The target is an acyl carrier protein from Prosthecobacter, or possibly one domain of it: MSDTLNSVVAIIREAVPGAEINPEADGDRSFKELGIDSLDKMSLLLGIQEKWNLEFTEQEIAELNSINDICRKVG

The starting binder is a nanobody: QVQLQESGGGLVQAGGSLRLSCAASGNIRNIKATGWYRQAPGKEREFVAAIYLSVIAFYADSVKGRFTISRDNAKNTVYLQMNSLKPEDTAVYYCASNKKTYWGQGTQVTVSS

This is the structural model for those sequences.
Amino acid sequence: MSDTLNSVVAIIREAVPGAEINPEADGDRSFKELGIDSLDKMSLLLGIQEKWNLEFTEQEIAELNSINDICRKVG
Amino acid sequence: QVQLQESGGGLVQAGGSLRLSCAASGNIRNIKATGWYRQAPGKEREFVAAIYLSVIAFYADSVKGRFTISRDNAKNTVYLQMNSLKPEDTAVYYCASNKKTYWGQGTQVTVSS
Repeated sequence: MSDTLNSVVAIIREAVPGAEINPEADGDRSFKELGIDSLDKMSLLLGIQEKWNLEFTEQEIAELNSINDICRKVG
Repeated sequence: QVQLQESGGGLVQAGGSLRLSCAASGNIRNIKATGWYRQAPGKEREFVAAIYLSVIAFYADSVKGRFTISRDNAKNTVYLQMNSLKPEDTAVYYCASNKKTYWGQGTQVTVSS
């Protein structure tokens, strides 16, 4: 796994403590499919923004729907 | 720490409306998203709505078009406007901060037929 993928997965696990994520299988699965609700999604995106010192627009938030979406955005 | 306090619940006839409030106090600078959840007797707690940065709102399919979430930044309060209420909306409603670190104590909503 890349350093980016490792960091993203760690942030998701911290923000959504019950999440069952297989980084190698789940990268393109939607957060909805993974059981990550909208508050969970906003929670993990706050962690991503803090780690990479970013501020996502509303449009970007709408487009960030999987682990790999995030990795492409911050990578 | 942070305290979340819900208010505005009560008894209302089907078709009626209620507005719930979730007031945040304490060290709230890190609260950027707030969600509403509900739990009916014998059921698991379910997502209702969330608001991010006071402008971006998300809703469960069962409440879309009937419920509206909003935030008053000056009062550090998130609102849930519930219109066209149905008996199926009867539940204890809870608010939660991002990461679900903080939860309110809940407010009862009862919708009679």

Residues are numbered sequentially along each chain, not by an antibody scheme. The site is mostly helical, with the target's greasy Leu39, Met42, Leu46 and Ile61 lying among its acidic Glu14, Asp37, Asp40 and Glu58. The nanobody meets it with its three CDR loops and the framework residues Tyr37 and Phe47. All structures and outcomes here are model predictions, and experiments could show otherwise. Each step edits the binder and is compared with the baseline, the leading design at that point.

What happens with F58L and K100D? In CDR2, Phe58 rests against the target's Ser38 and Met42, while Lys100 in CDR3 forms salt bridges with its Asp37 and Asp40. Predicted binding is much weaker, and the model cannot place the binder reliably. Putting a negative charge beside those aspartates is the likely problem, though the leucine may contribute.

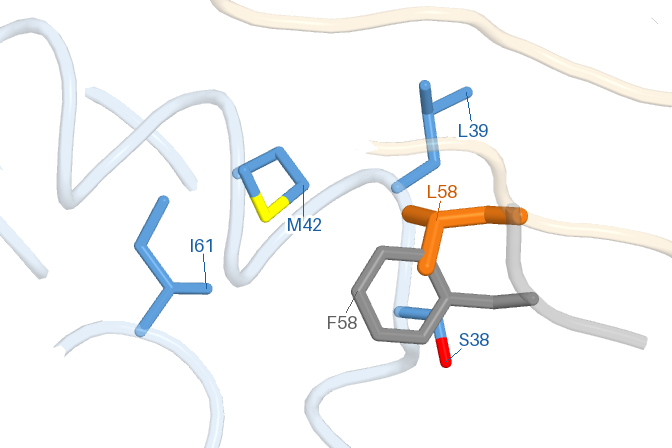
F58L beside target Ser38, Leu39, Met42 and Ile61, with the old side chain gray, the new one orange and the target's residues blue. Each close-up shows one of several predicted models, with close polar atoms joined by dashes; the discussion ignores those that don't recur across predictions.

How does a neutral residue fare there, in K100N with A50I? Lys100 pairs with the same aspartates, and Ala50 in CDR2 sits against the target's Leu39. By the model, this variant is far less likely to bind, and its position is uncertain. Asparagine cannot form salt bridges, and isoleucine may be too large for the alanine's space.

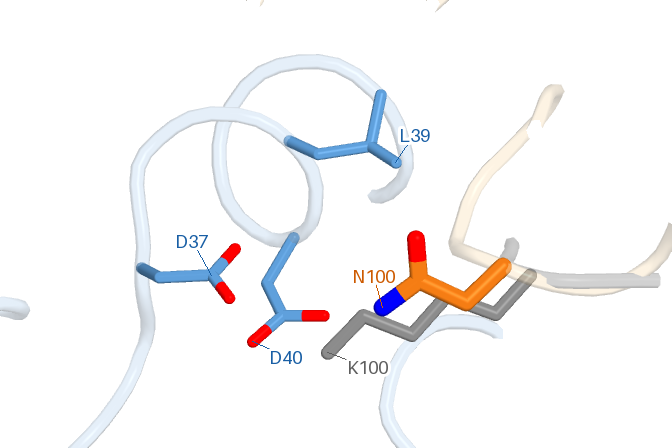
K100N near target Asp37, Leu39 and Asp40, with the variant laid onto the baseline's pose.

What about two serines, G35S and N98S? Gly35 in CDR1 just grazes the target's Leu39, and Asn98 in CDR3 lies against its Ser43 and Leu46. The modelled interaction gets much weaker, with no dependable arrangement to inspect. There may be no room for a side chain at 35, or the shorter residue at 98 may give up useful contact.

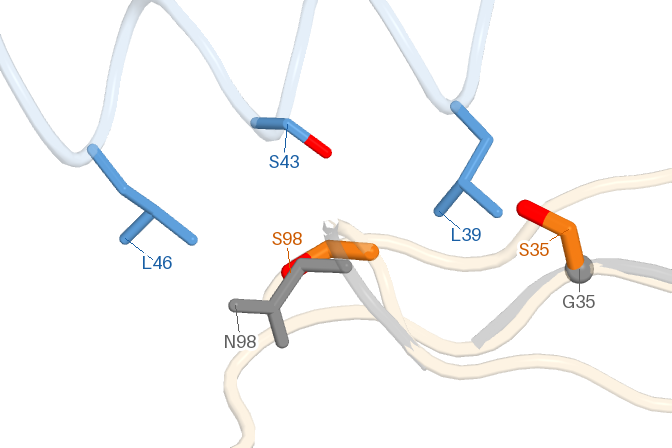
N98S and G35S near target Leu39, Ser43 and Leu46, with the variant laid onto the baseline's pose.

What if N98S comes with I56V and K99R instead? Besides Asn98, this changes Ile56, which touches the target's Glu58, and Lys99, which has a salt bridge to its Glu14 and a backbone hydrogen bond to its Ser43. The set is expected to hurt. Val56 keeps its contact, but Ser98 only skims the surface. Arg99 retains the backbone bond and pairs with the target's Glu50 in place of Glu14, so keeping the charge does not guarantee keeping the partner.

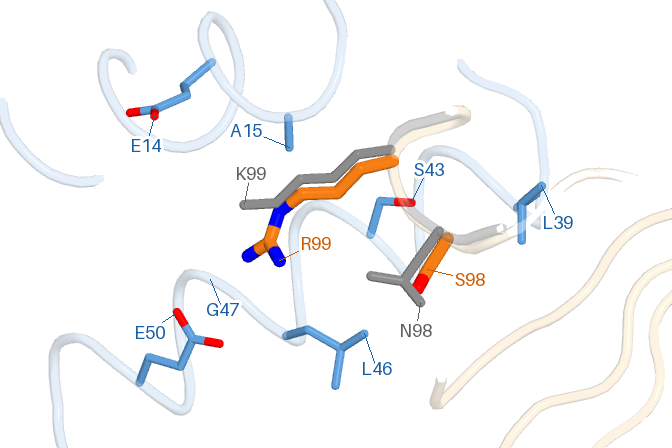
K99R and N98S among target Glu14, Ser43, Leu46 and Glu50.

Where do A50F, Y52E and S97T lead? Ala50 and, more faintly, Ser97 touch the target's Leu39. Tyr52 covers its Met42, Leu46 and Ile61 and hydrogen-bonds to its Gln49. Predicted binding is far weaker, and no trustworthy complex emerges. Glutamate is a poor chemical match for that greasy patch, and a ring at 50 could crowd the interface.

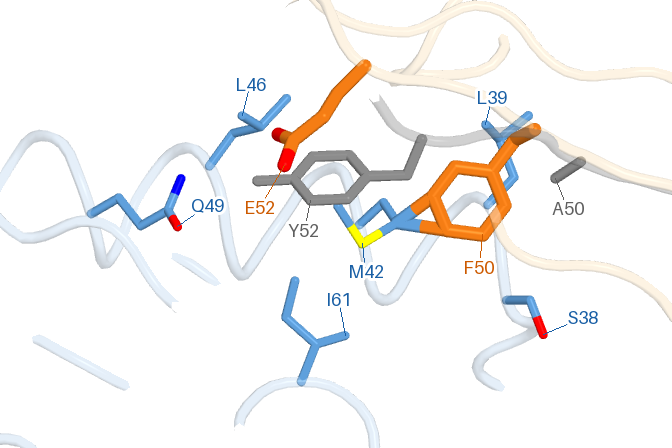
Y52E and A50F beside target Leu39, Met42, Leu46, Gln49 and Ile61.

What do T34A and I56T do? Thr34 brushes the target's Leu39, and Ile56 leans on its Glu58. The modelled interaction gets weaker. Ala34 touches as lightly as before, and although Ala50 gains contact with target Met42, Thr56 hardly reaches Met42 or Glu58. The smaller, more polar residue may cover this edge less well.

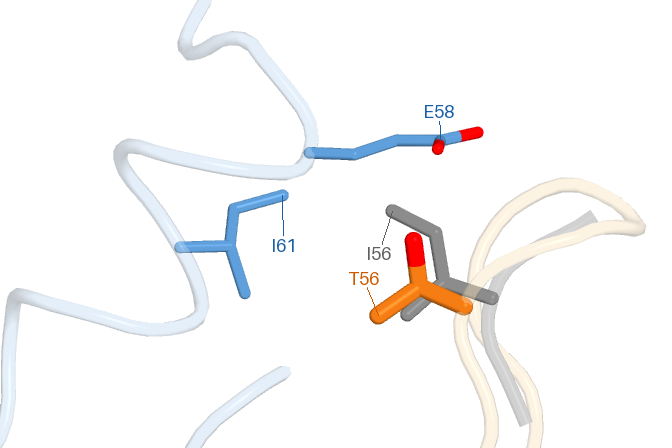
I56T beside target Glu58 and Ile61.

How do opposite charges in CDR3, S97K and N98D, work out? Ser97 is at the fringe of the target's Leu39, and Asn98 meets its Ser43 and Leu46. The pair is expected to hurt badly, and the model settles on no clear placement. Charges are costly to bury near leucines, which may be the reason.

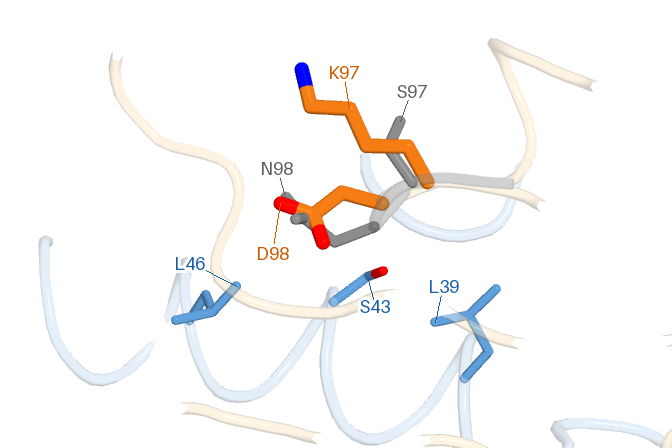
N98D and S97K near target Leu39, Ser43 and Leu46.

What follows from R29F and F58D? Arg29 in CDR1 has no lasting contact with the target, while Phe58 lies over its Ser38 and Met42. This design is more likely to bind, by the model, and becomes the baseline. Asp58 hydrogen-bonds to Ser38, and the binder's Ala33 and Ala50 now reach Met42. Trading the ring for a short hydrogen-bond acceptor may let the surfaces sit closer. Phe29 stays off the target, but an indirect effect is possible.

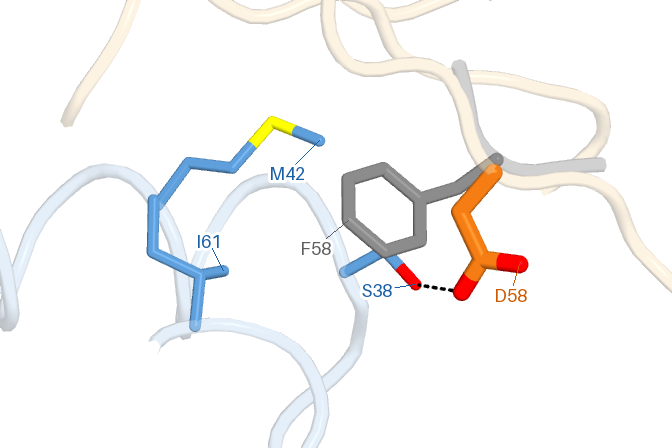
F58D beside target Ser38, Met42 and Ile61.

What comes of two prolines, A50P and S97P? Ala50 now nestles against the target's Ser38, Leu39 and Met42, and Ser97 grazes its Leu39. Predicted binding is much weaker, with the docking left unresolved. Proline restricts the backbone and removes its hydrogen-bond donor, so either edit could distort the binding surface.

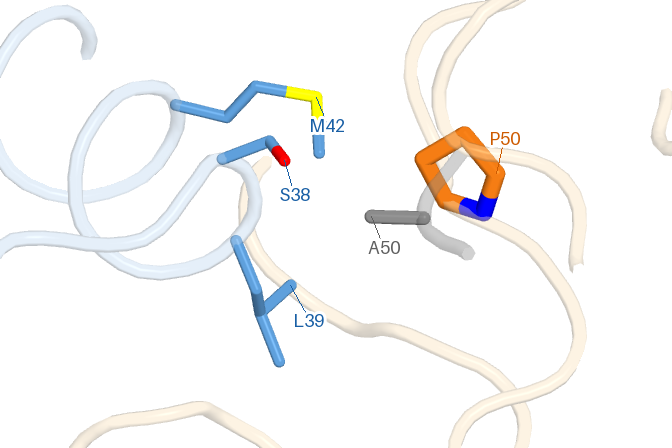
A50P beside target Ser38, Leu39 and Met42.

And A33P, T34M and L53R together? Ala33 touches the target's Met42, Thr34 brushes its Leu39, and Leu53 has no regular partner. The modelled interaction gets stronger, and all three edits are carried forward. Pro33 and Met34 keep the old contacts, while Asn98 loses target Leu46. Arg53 forms a salt bridge with the target's Glu55 and a hydrogen bond to the backbone of its Phe56. A long, positive side chain suits this acidic loop and is the likeliest source of the gain, though it is not tested alone.

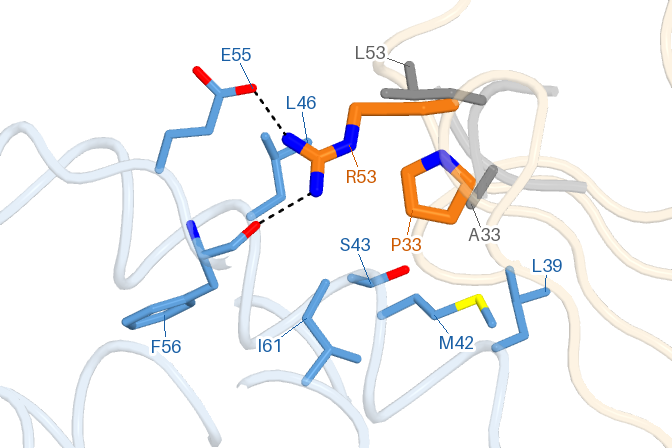
A33P and L53R with target Met42, Glu55 and Phe56.

What is the effect of Y52I with S97T? Tyr52 spans the target's Met42 and Ile61 and bonds to its Gln49, while Ser97 lightly touches its Leu39. By the model, binding is far less likely. Ile52 keeps only Met42, Thr97 drifts out of contact, and Lys99 loses its hold on target Glu14, Ala15 and Ser43. Greasiness alone seems insufficient at 52, where tyrosine also supplies reach and a hydroxyl.

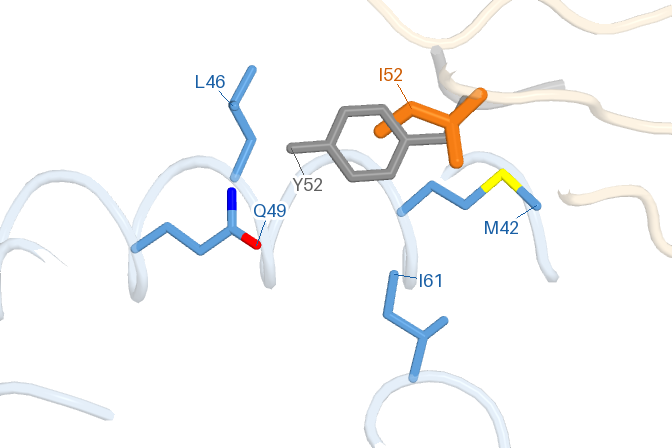
Y52I beside target Met42, Leu46, Gln49 and Ile61.

What about K32A and V55T, at the margins? Lys32 by now only grazes the target's Leu46, as Val55 does its Glu58. The edits are expected to help, and they join the baseline. Ala32 still skims Leu46 and Thr55 sits clear of the target, while Lys99 adds contact with target Glu14 and Lys100 with target Leu39. The edited residues' own contacts do not explain the gain.

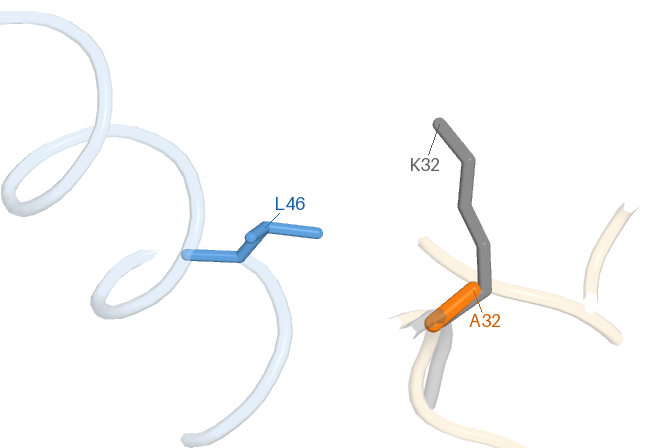
K32A beside target Leu46.

How do the hydrophobic edits D58F and N98I compare? Asp58 hydrogen-bonds to the target's Ser38, and Asn98 now does the same with its Ser43. Predicted binding is much weaker. Phe58 touches target Ser38, Met42 and Ile61, and Ile98 reaches target Ser43 and Leu46, but both hydrogen bonds vanish, along with the contacts that Lys99 and Lys100 have just gained. Together with the earlier F58D step, this suggests that aspartate suits 58 better than a ring does.

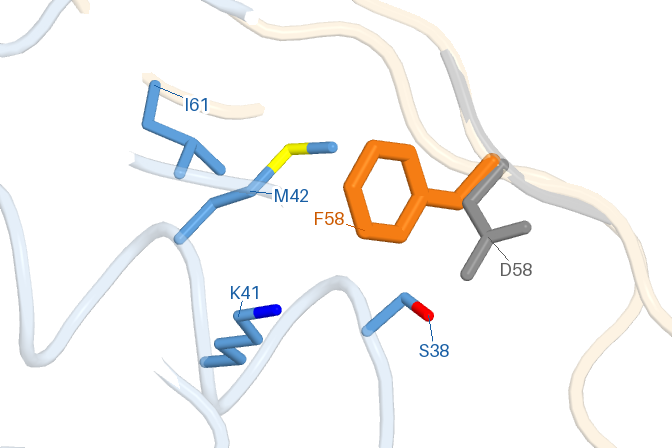
D58F beside target Ser38, Lys41, Met42 and Ile61.

What happens when N98D is paired with S97V? Asn98 both rests on and bonds to the target's Ser43, and Ser97 brushes its Leu39. The modelled interaction gets weaker. Asp98 keeps the hydrogen bond but fits less closely, Val97 is out of contact, and Lys99 is less snug against target Glu14. Added negative charge near an acidic surface may be unwelcome, or valine may disturb the loop.

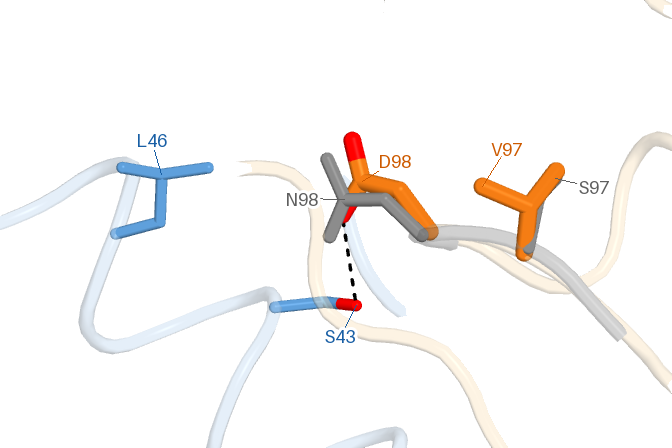
N98D and S97V near target Ser43 and Leu46.

What do P33H and I51V bring? Pro33 sits against the target's Met42, which Ile51 only just reaches. They are expected to hurt severely, and the binder's placement becomes unreliable. Histidine may be too bulky or polar for this spot, although the smaller valine could also unsettle CDR2.

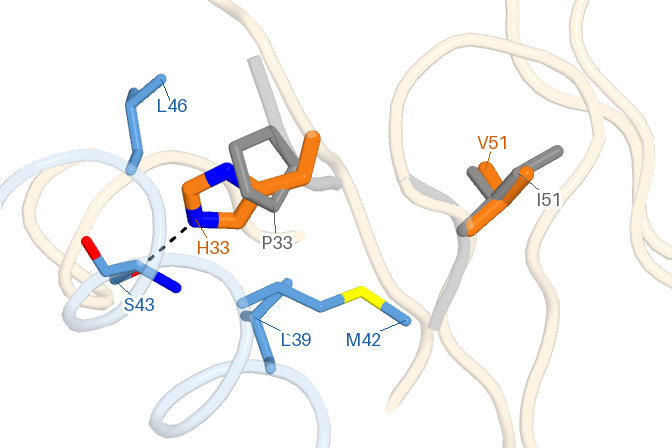
P33H and I51V near target Leu39, Met42, Ser43 and Leu46.

Where do I31L and N98V leave things? Ile31 has no consistent target contact, and Asn98 has its bond to the target's Ser43. Predicted binding is essentially unchanged, and the baseline stays. Leu31 remains away from the target, Val98 rests on Ser43 without a hydrogen bond, and Lys100 loses touch with target Leu39. The bond at 98 therefore looks dispensable if a compact side chain fills the space.

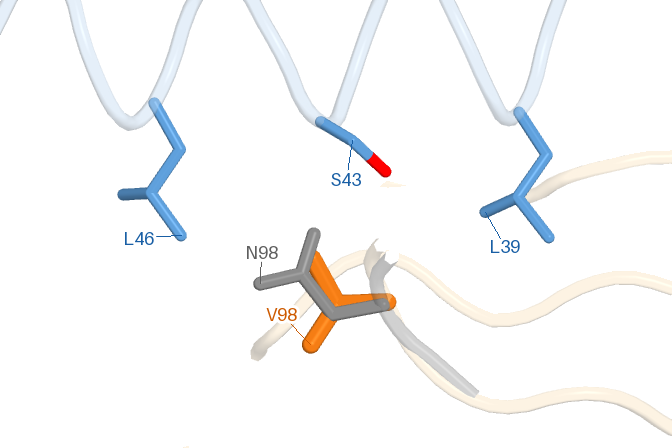
N98V beside target Leu39, Ser43 and Leu46.

How do larger side chains fare, in I51Y and N98Q? Ile51 grazes the target's Met42, and Asn98 fits against its Ser43. This variant is less likely to bind, by the model. Tyr51 adds no close contact, and Gln98 merely skims the helix. Ile56 picks up target Ile61, but Arg53 loses a hydrogen bond it has been making to target Gln49, and Lys99 loosens against target Glu14. The extra bulk may nudge the loops out of position.

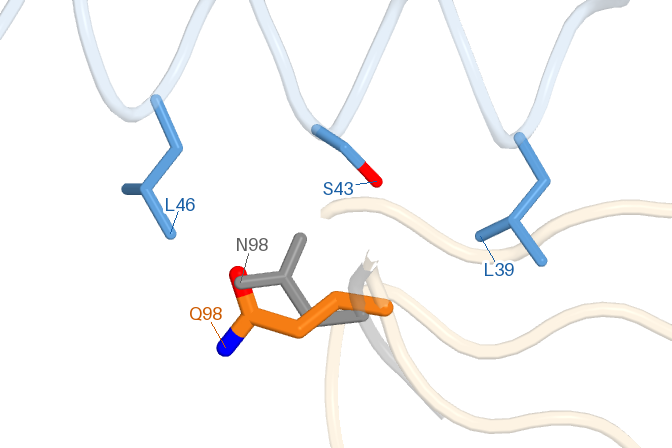
N98Q beside target Leu39, Ser43 and Leu46.

What if I51Y comes with D58S and K100T? Ile51 is at the edge of the target's Met42, Asp58 bonds to its Ser38, and Lys100 pairs with its Asp37 and Asp40 while touching Leu39. The modelled interaction gets far weaker. Tyr51 again grazes Met42 and Ser58 keeps the hydrogen bond, but Thr100 holds nothing. The binder's Phe47, Ala50 and Arg53 also shed contacts. Losing the salt bridges is the probable main cause, in line with the other steps that replace Lys100.

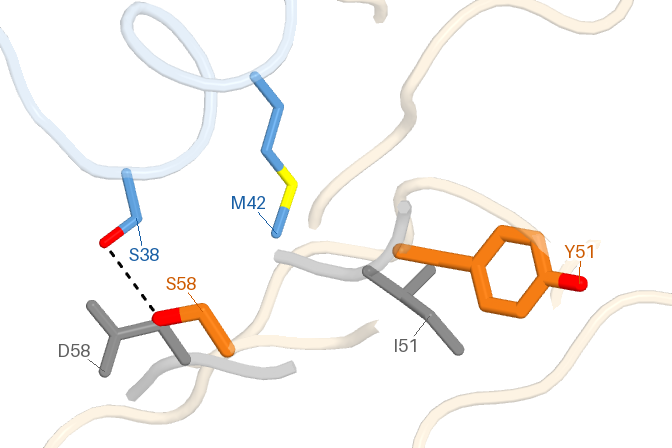
D58S and I51Y near target Ser38 and Met42.

What results from two valines, P33V and N98V? Pro33 touches the target's Met42, and Asn98 bonds to its Ser43. Predicted binding is weaker. Val98 still rests on Ser43 and Val33 spreads across target Leu39, Met42 and Leu46, but Arg53 loses its hydrogen bonds to target Gln49 and Phe56. Since N98V was tolerated alongside I31L, P33V is the likelier cause, perhaps by shifting how the binder sits.

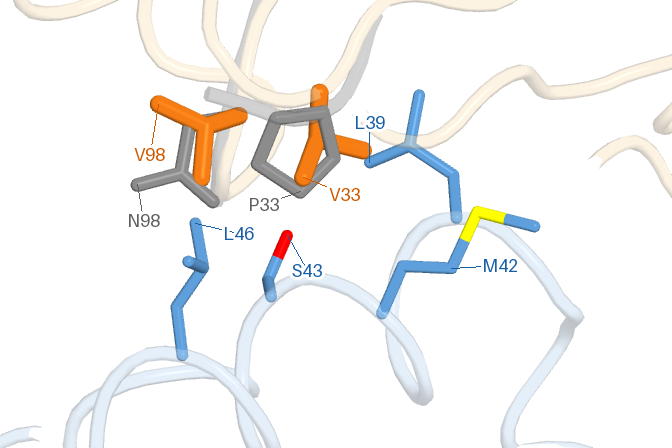
P33V and N98V beside target Leu39, Met42, Ser43 and Leu46.

The best design overall carries R29F, K32A, A33P, T34M, L53R, V55T and F58D. It is far more likely to bind than the starting nanobody, by the model, and its interface is predicted with confidence: QVQLQESGGGLVQAGGSLRLSCAASGNIFNIAPMGWYRQAPGKEREFVAAIYRSTIADYADSVKGRFTISRDNAKNTVYLQMNSLKPEDTAVYYCASNKKTYWGQGTQVTVSS

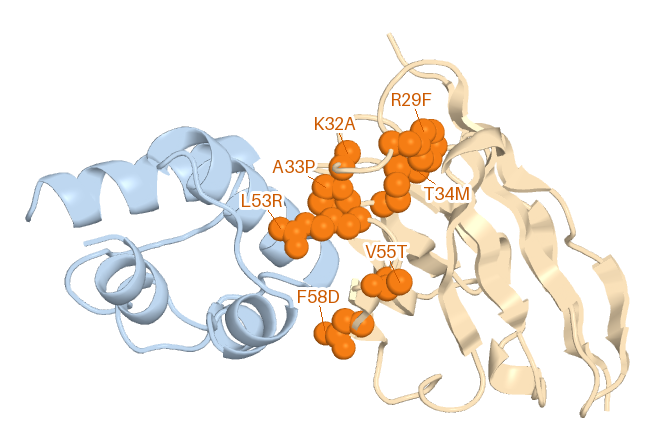
The final complex, with the target pale blue, the binder pale orange and the side chains that differ from the start as orange spheres.

The predictions favor a binder that fits closely over the target's Leu39 and Met42 and meets the surrounding acids with long, positive side chains. Lys100 serves the target's Asp37 and Asp40, Lys99 its Glu14, and Arg53 its Glu55 and the neighboring backbone. In the center, the preference is for compact Ala50 and Pro33, with Tyr52 reaching from target Met42 and Ile61 to Gln49. The framework's Tyr37 and Phe47 cover the target around Asp37, and Ile56 rests on its Glu58. Aspartate at 58 suits the target's Ser38, while asparagine at 98, or apparently valine, suits its Ser43.

Because the edits come in groups, the cautions for single positions are inferences. The predictions argue against removing the charge at 100, replacing the tyrosine at 52, enlarging 50, and changing Pro33 or Ser97. They also give little reason to chase extra hydrophobic contact when it comes at the cost of the polar contacts around the edge.